Substitutions in an antibody Fv against a Methylobacterium histidine kinase

The starting design was an antibody Fv that sat with its three heavy-chain CDR loops against a helical surface of a histidine kinase from Methylobacterium. All structures and binding outcomes described here were predicted by computation, and none was measured in an assay.

Target sequence, possibly a single domain of the kinase: MSNVVPLLRPRPAPDAAARATASVVSDLVTIAEQLHDIGARAAFLGRPRGETERTVQMVLDAVTSIERALDTITDGGDYTPF

Starting design: VH: QVQLQESGPGLVKPSETLSLTCTVSGGSSYQFLRPKGWIRQPPGKGLEWIGSIYFKIGTNYNPSLKSRVTISVDTSKNQFSLKMNSMTAADTAVYYCARIQREPPYGPDGKTQYWFDYWGQGTLVTVSS VL: QSALTQPPSVSGAPGQRVAISCTGSSADIGDGADFHWYQQLPRTAPKLLIYGNDERPSGVPDRFSGSQSGTSASLVITGLQPEDEADYFCQSYDNNSNRHVFGTGTKVTVL

In silico complex, binder last:
């Protein structure tokens, strides 16, 4: 399936929605930071250069996806905490 | 809105080391994690990529400059740095910091693409005795 | 050393159409490379104008358009205006050598 449809849920009150948005943004940033740390550690495992380069590129792909999700939430959302 | 600002000396003597910083401000905290590049432009001439840094994961340097270039990150100051050893008059240029947008491959023939979606205002570095 | 080839200059009267070519080679950038374009107004930093061959960032007027064919690309400006007088650079990424490659630059003059 090319589209994932979110489950329908009651819309939270404005202050609860803002806190939920801030929590999701904070968690995504934390995951991105951890992926950078993991990628850096993977680069020093002493594996062949080609394998290391492929692993690093795949980690960067994951980070790129998280950055795009963050762009969507922070650039277009009323609930961006900062 | 994210902003990039280059800073450092405007004048460098021949054979000395250039040291520039790029400060990331504005926007959400994750903007600092995004890849950054250094590009230079001699007066009246074209653009030359110097190198890129992918936060703490690694760096990628222009092969023609690699022997004398180091790019690093300082997370405590939200800064990226460029060091270039053995400066000569040919290195006189405006130096830019830019954010890199990465596009992973899509489809069977796709390749990773990279472009510079935000640029600092640039800083002129003159190499003169 | 490797650069994408652009004409040094093009010109047009207000309201006219101009096109800027950007020519690479399979040896330098390989097949499947996308092209991106930057506008540099006098004494300013470059600004992203087109990415992914034909995508416009928010705020770029639709009179700017891009296209790609093989290892070449084209930037077209329709309805040329005096503020379009600037230098224009193409750029691509060579996945074989892991290098960002800029074009030689084109000065657009509005007559």
């Amino acid at each position: 399936m090319s589209n994932v449809v979110p489950l329908l849920r009651p819309r939270p009150a404005p202050d609860a929605a803002a806190r939920a948005t801030a929590s999701v943004v904070s968690d995504l940033v934390t995951i991105a930071e951890q992926l950078h740390d993991i990628g850096a550690r993977a680069a020093f495992l002493g594996r062949p250069r080609g394998e290391t380069e492929r692993t690093v590129q795949m980690v960067l792909d994951a980070v790129t996806s998280i950055e795009r999700a963050l762009d969507t939430i922070t650039d277009g959302g009323d609930y961006t905490p900062f | 809105q994210v902003q990039l600002q280059e800073s450092g000396p405007g004048l460098v003597k021949p054979s000395e080391t250039l040291s520039l910083t790029c400060t990331v401000s504005g926007g959400s905290s994750y903007q600092f994690l995004r890849p950054k590049g250094w590009i230079r432009q001699p007066p009246g001439k074209g653009l030359e990529w110097i190198g890129s840094i992918y936060f703490k994961i690694g760096t990628n340097y222009n092969p023609s400059l690699k022997s004398r270039v180091t790019i690093s990150v300082d997370t405590s100051k939200n800064q990226f740095s460029l060091k270039m050893n053995s400066m000569t008059a040919a290195d006189t240029a405006v130096y830019y910091c830019a954010r890199i947008q990465r596009e992973p491959p899509y489809g069977p023939d796709g390749k990773t693409q990279y472009w510079f979606d935000y640029w600092g205002q640039g800083t002129l570095v003159t190499v003169s005795s | 050393q490797s650069a994408l080839t652009q004409p040094p200059s093009v010109s047009g009267a207000p309201g006219q159409r101009v096109a800027i070519s950007c020519t690479g080679s399979s040896a330098d950038i390989g097949d499947g490379a996308d092209f991106h374009w930057y506008q540099q107004l006098p004494r300013t930093a470059p600004k992203l104008l087109i990415y992914g061959n034909d995508e416009r960032p928010s705020g770029v007027p639709d009179r700017f358009s891009g296209s790609q064919s093989g290892t070449s690309a084209s930037l077209v400006i329709t309805g040329l205006q005096p503020e379009d007088e600037a230098d224009y650079f193409c750029q691509s990424y060579d996945n074989n050598s892991n290098r960002h490659v800029f074009g030689t630059g084109t000065k657009v003059t509005v007559l």

HC and LC denote the binder's heavy and light chains, and numbering is sequential along each chain. In CDR-H1, HC Y30 lay against target L70 and hydrogen-bonded to D71, HC L33 touched target E33, and HC R34 formed salt bridges with target E67 and D71. In CDR-H2, HC Y54, F55 and I57 covered target H36, G39 and L60. In CDR-H3, HC R102 engaged target Q57, L60, D61 and R68, HC E103 paired with target R68, and HC P104 rested on target D61 and T64. Each candidate was made from, and compared with, the parent sequence, meaning the best design up to that point.

1. HC Y30L sent computed binding sharply down. Leucine lacks both the ring that lay against target L70 and the hydroxyl that could bond to D71. The candidate could not be placed reliably on the target, so its new contacts were unknown.

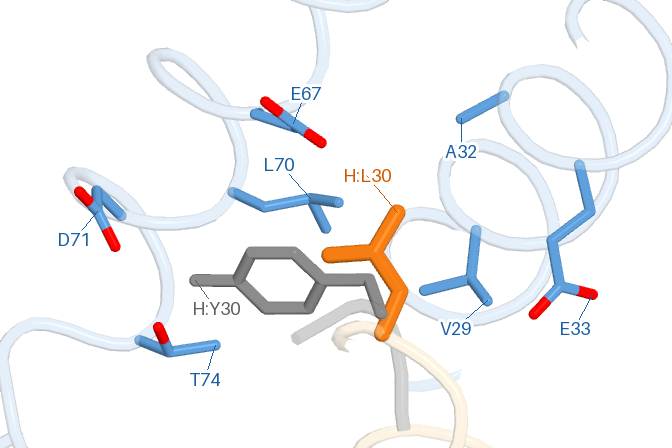
HC Y30L near target L70, D71 and T74, with the old side chain in gray, the new one in orange and target residues in blue. Throughout, dashed lines are the polar contacts of just the one model drawn; the discussion ignores those that don't recur across predictions.

2. HC Q101R outperformed the starting design in silico and became the parent sequence. The glutamine, in CDR-H3, had only grazed target T64 and R68, and the arginine made no lasting contact. However, the pose shifted: HC F32 met target V29 and E33, while HC R34 gained a salt bridge to target D78 and lost its packing against E67. The benefit was therefore probably indirect.

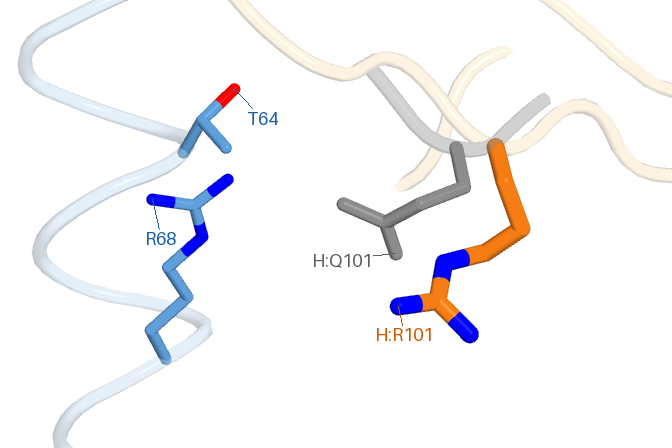
HC Q101R beside target T64 and R68.

3. HC I57F + HC E103S was less likely to bind, by the model. Phenylalanine covered the same target patch as isoleucine: H36, G39, V56, V59 and L60. Neutral serine gave up the salt bridge to target R68, the pose moved, and framework residue HC K77 lost its pairing with target E33. The lost charge pairs offered a plausible cause, although neither substitution was tested alone.

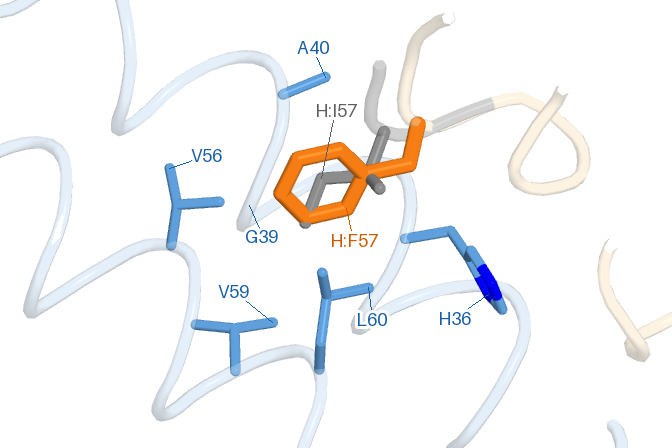
HC I57F among target H36, G39, V56, V59 and L60.

4. With HC G27T + HC R102L, computed binding went far down. HC position 27 had little contact before or after. HC R102, by contrast, had hydrogen-bonded to target Q57, lain along L60 and formed a salt bridge with D61. Leucine, whose side chain can make no polar bonds, settled against target T64 with a backbone hydrogen bond to R68. Salt bridges to target D78 and E33 also disappeared. Removing the arginine seemed the likelier source of harm.

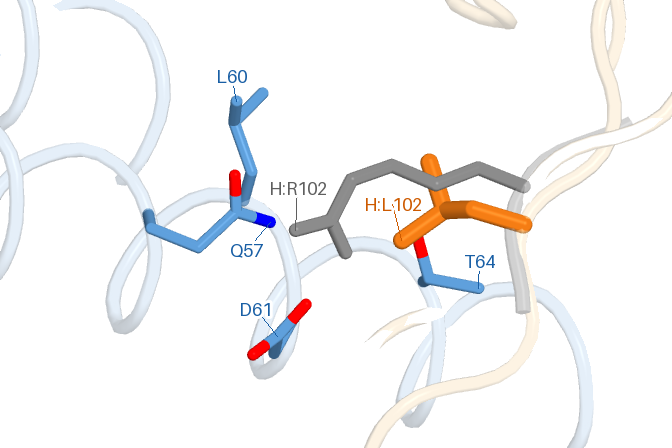
HC R102L with target Q57, L60, D61 and T64.

5. HC F32Y + HC N60Y raised computed binding, and both substitutions were carried forward. HC F32 had touched target V29 and E33, whereas tyrosine stayed against E33 and added a hydrogen bond to it. In CDR-H2, HC N60 had made no stable contact, but the longer tyrosine leaned on target E53 and hydrogen-bonded to E53 and Q57. A ring tipped with a hydroxyl appeared to suit both glutamate sites, though the contributions could not be separated.

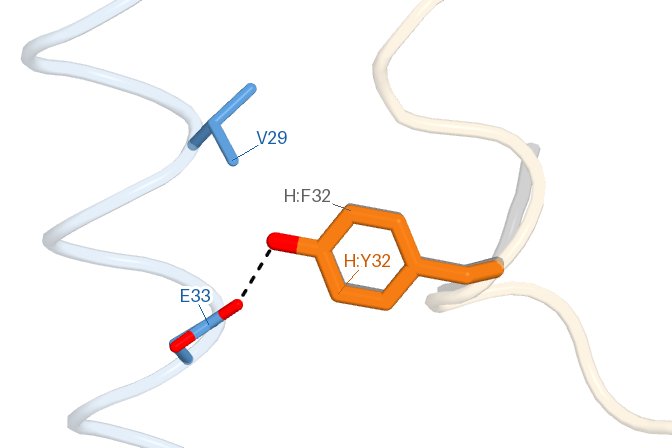
HC F32Y next to target V29 and E33.

6. HC Y32I + HC K56W greatly underperformed the parent sequence in silico. Tryptophan spread over target H36, G39, A40, V56 and L60, where lysine had merely brushed H36 and A40. Isoleucine, however, lost the hold on target E33. The pose shifted, and HC Y30 left target L70, D71 and T74 for A32 and H36. The broad new contact apparently could not make up for disrupting CDR-H1.

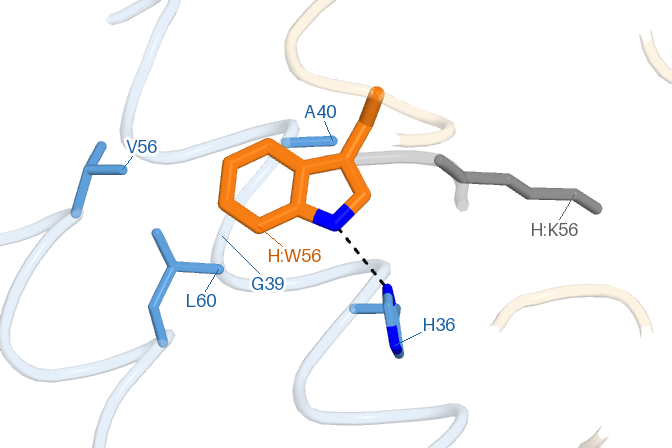
HC K56W with target H36, G39, A40, V56 and L60.

7. After HC R99S, computed binding went down. The arginine, at the base of CDR-H3, had formed a salt bridge with D78 in the target's C-terminal loop. Serine made no persistent contact, presumably being too short to reach that loop. A new hydrogen bond from HC Y114 to target Q57 did not offset the loss.

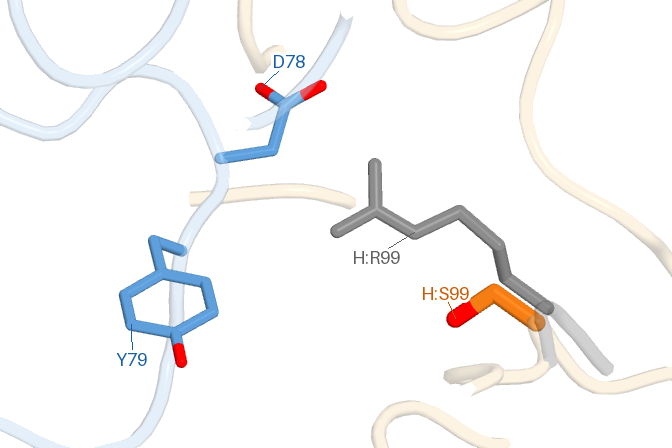
HC R99S near target D78 and Y79.

8. HC Y30H + HC F55I was much less likely to bind, by the model. Histidine kept the tyrosine's contacts with target V29 and L70 but lost its hydrogen bonds to D71 and T74. Isoleucine scarcely reached target H36, whereas the phenylalanine ring had covered E33 and H36. Either loss could have mattered, and new hydrogen bonds between HC S28 and target D78 did not rescue the candidate.

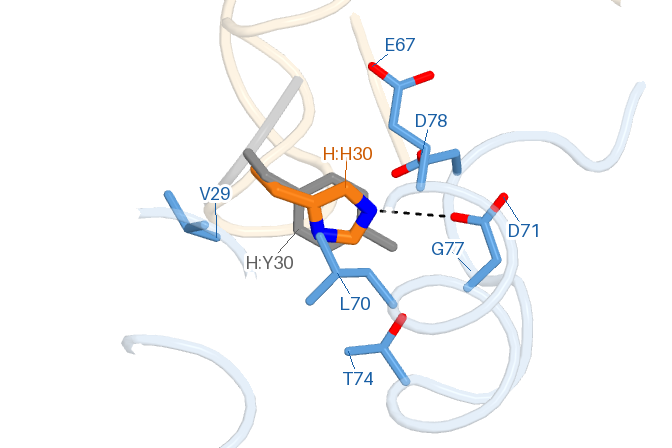
HC Y30H among target V29, L70, D71 and T74.

9. HC R99K + LC Y51M outperformed the parent sequence in silico and replaced it. Lysine traded the salt bridge with target D78 for packing against Y79. In the LC framework, tyrosine had touched target T80, while flexible, nonpolar methionine reached F82. HC S28 also gained hydrogen bonds to target D78. The pair may have fitted the target's loop better, but neither substitution could be credited alone. Taken with candidate 7, this suggested that length or positive charge at HC position 99 mattered more than that particular salt bridge.

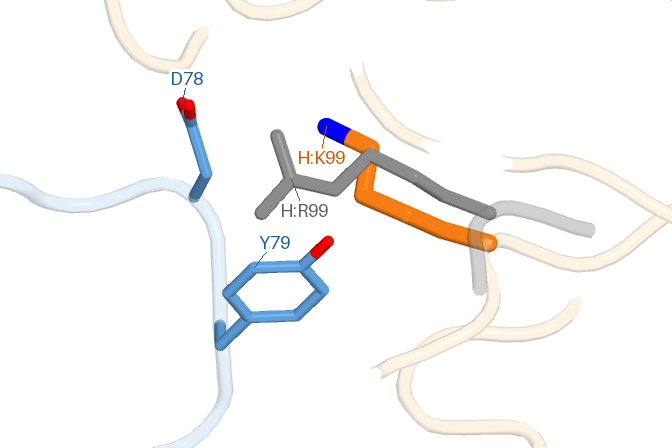
HC R99K beside target D78 and Y79.

10. HC R101H + HC P104G lowered computed binding. HC R101 by now lay against target Y79, and histidine did the same. Glycine lost the proline's close contact with target T64 and may have loosened CDR-H3. HC K99, I100 and D117 all lost contacts with target Y79, suggesting a wider disturbance that new contacts elsewhere did not repair.

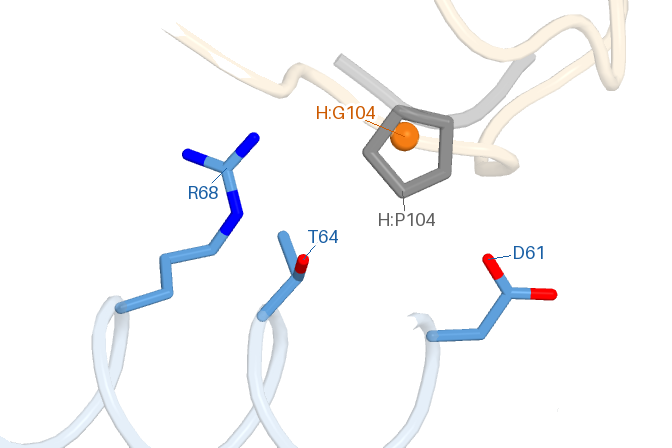
HC P104G with target D61, T64 and R68.

11. With HC Y30M, computed binding fell steeply. Methionine preserved the nonpolar contacts with target V29 and L70, but the hydrogen bonds to D71, T74 and the backbone of L70 and D71 vanished. Because little else changed, this was the clearest sign that the site needed tyrosine's hydroxyl, a reading consistent with the leucine and histidine candidates.

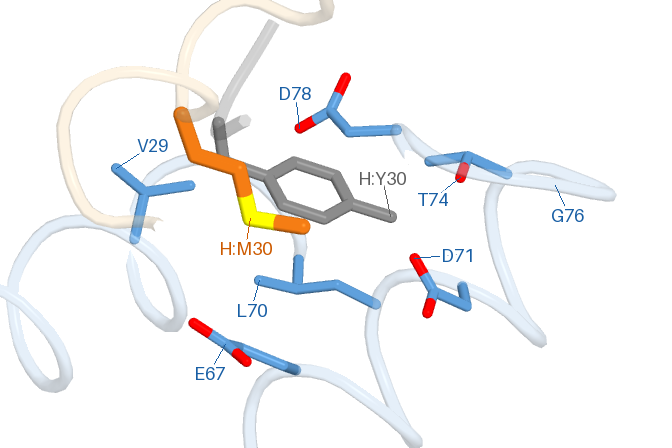
HC Y30M near target V29, L70, D71 and T74.

12. HC S28Y underperformed by a wide margin in silico. Serine had hydrogen-bonded to target D78 through both its backbone and its side chain. Tyrosine instead lay against target T74 and G77 and bonded to the T74 backbone, while HC R34, I57 and Y60 each lost some packing. The ring was probably too bulky to preserve the close approach to target D78.

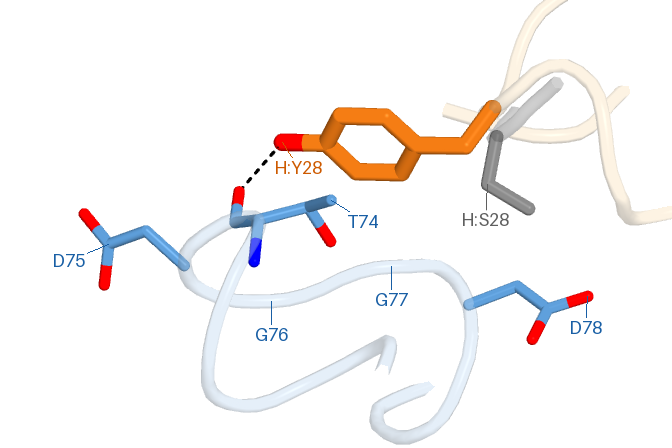
HC S28Y alongside target T74, G77 and D78.

13. HC S28G + HC Y54G was far less likely to bind, by the model. The glycines removed a hydroxyl that had bonded to target D78 and a ring that had covered target L60, and may have made both loops more mobile. No dependable arrangement of the complex emerged, so the cause could not be traced further.

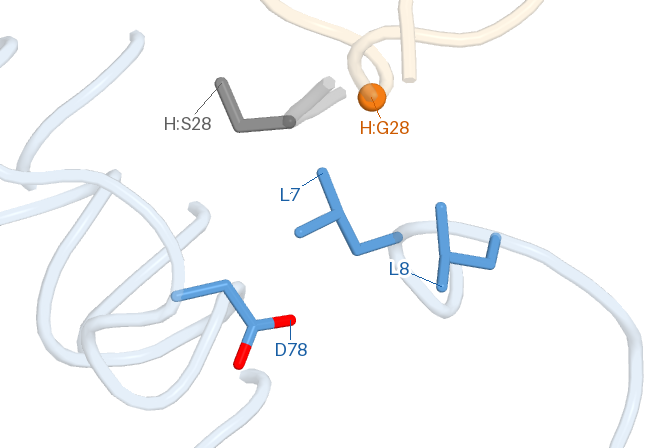
HC S28G with target L7, L8 and D78.

14. For HC F55Q + HC Y60I, computed binding went down markedly. Glutamine still touched target H36, as phenylalanine had, but isoleucine lost the tyrosine's packing and hydrogen bonds at target E53 and Q57. That was the more visible loss, although replacing the aromatic ring beside target H36 may also have contributed.

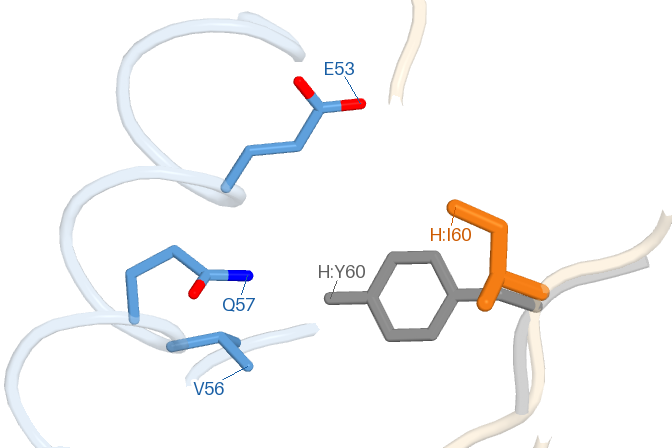
HC Y60I near target E53, V56 and Q57.

15. HC R102Q + LC S58G fell far below the parent sequence in silico. Shorter, uncharged glutamine left the arginine's partners, target Q57, L60 and D61, touching T64 and hydrogen-bonding to E67 instead. In CDR-L2, glycine lost the serine's packing and backbone hydrogen bond with target P81. HC Y60 also disengaged from target E53 and Q57. As in candidate 4, the loss of HC R102 was a likely cause, but it was not isolated.

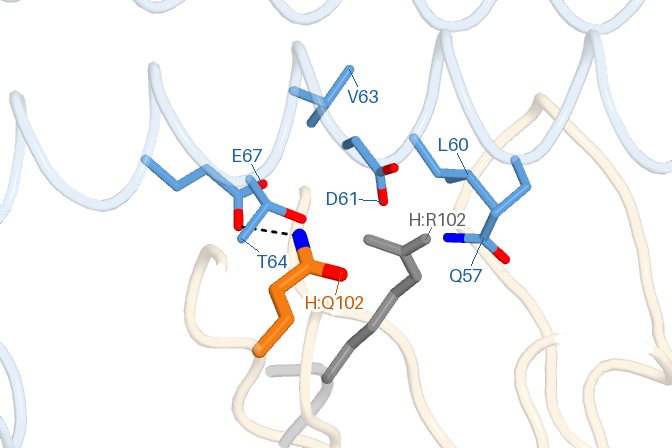
HC R102Q among target Q57, L60, D61, T64 and E67.

Candidate 9 was the best design overall, carrying HC F32Y + HC N60Y + HC R99K + HC Q101R + LC Y51M. Its interface was predicted with confidence, and it far outperformed the starting design in silico.

Final design: VH: QVQLQESGPGLVKPSETLSLTCTVSGGSSYQYLRPKGWIRQPPGKGLEWIGSIYFKIGTYYNPSLKSRVTISVDTSKNQFSLKMNSMTAADTAVYYCAKIRREPPYGPDGKTQYWFDYWGQGTLVTVSS VL: QSALTQPPSVSGAPGQRVAISCTGSSADIGDGADFHWYQQLPRTAPKLLIMGNDERPSGVPDRFSGSQSGTSASLVITGLQPEDEADYFCQSYDNNSNRHVFGTGTKVTVL

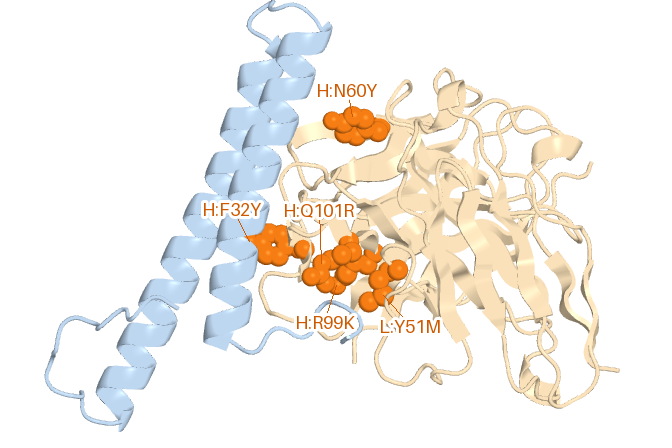
The whole final complex, with the target in pale blue, the binder in pale orange and the side chains that differ from the start as orange spheres.

Against this target, the predictions favored side chains that combined packing with polar bonds to acidic residues. Tyrosine did this at HC 30, facing target L70, D71 and T74, and, on evidence from paired substitutions, at HC 32 and 60, facing target E33, E53 and Q57. The best design also kept complementary charges: HC R34 with target E67, D71 and D78, HC R102 with target D61, and HC E103 with target R68. Aromatic and aliphatic side chains at HC 54, 55 and 57 covered the patch around target H36 and L60.

Along the target's C-terminal loop, the predictions favored a small hydrogen-bonding serine at HC 28, long basic residues at HC 99 and 101, and methionine at LC 51 in combination with HC K99. They disfavored replacing the interface tyrosines with nonpolar residues, removing the charges at HC 102 and 103, and adding bulk at HC 28. Candidates with tryptophan at HC 56 or new glycines at contact positions also lost computed binding, although those substitutions were tested only in pairs.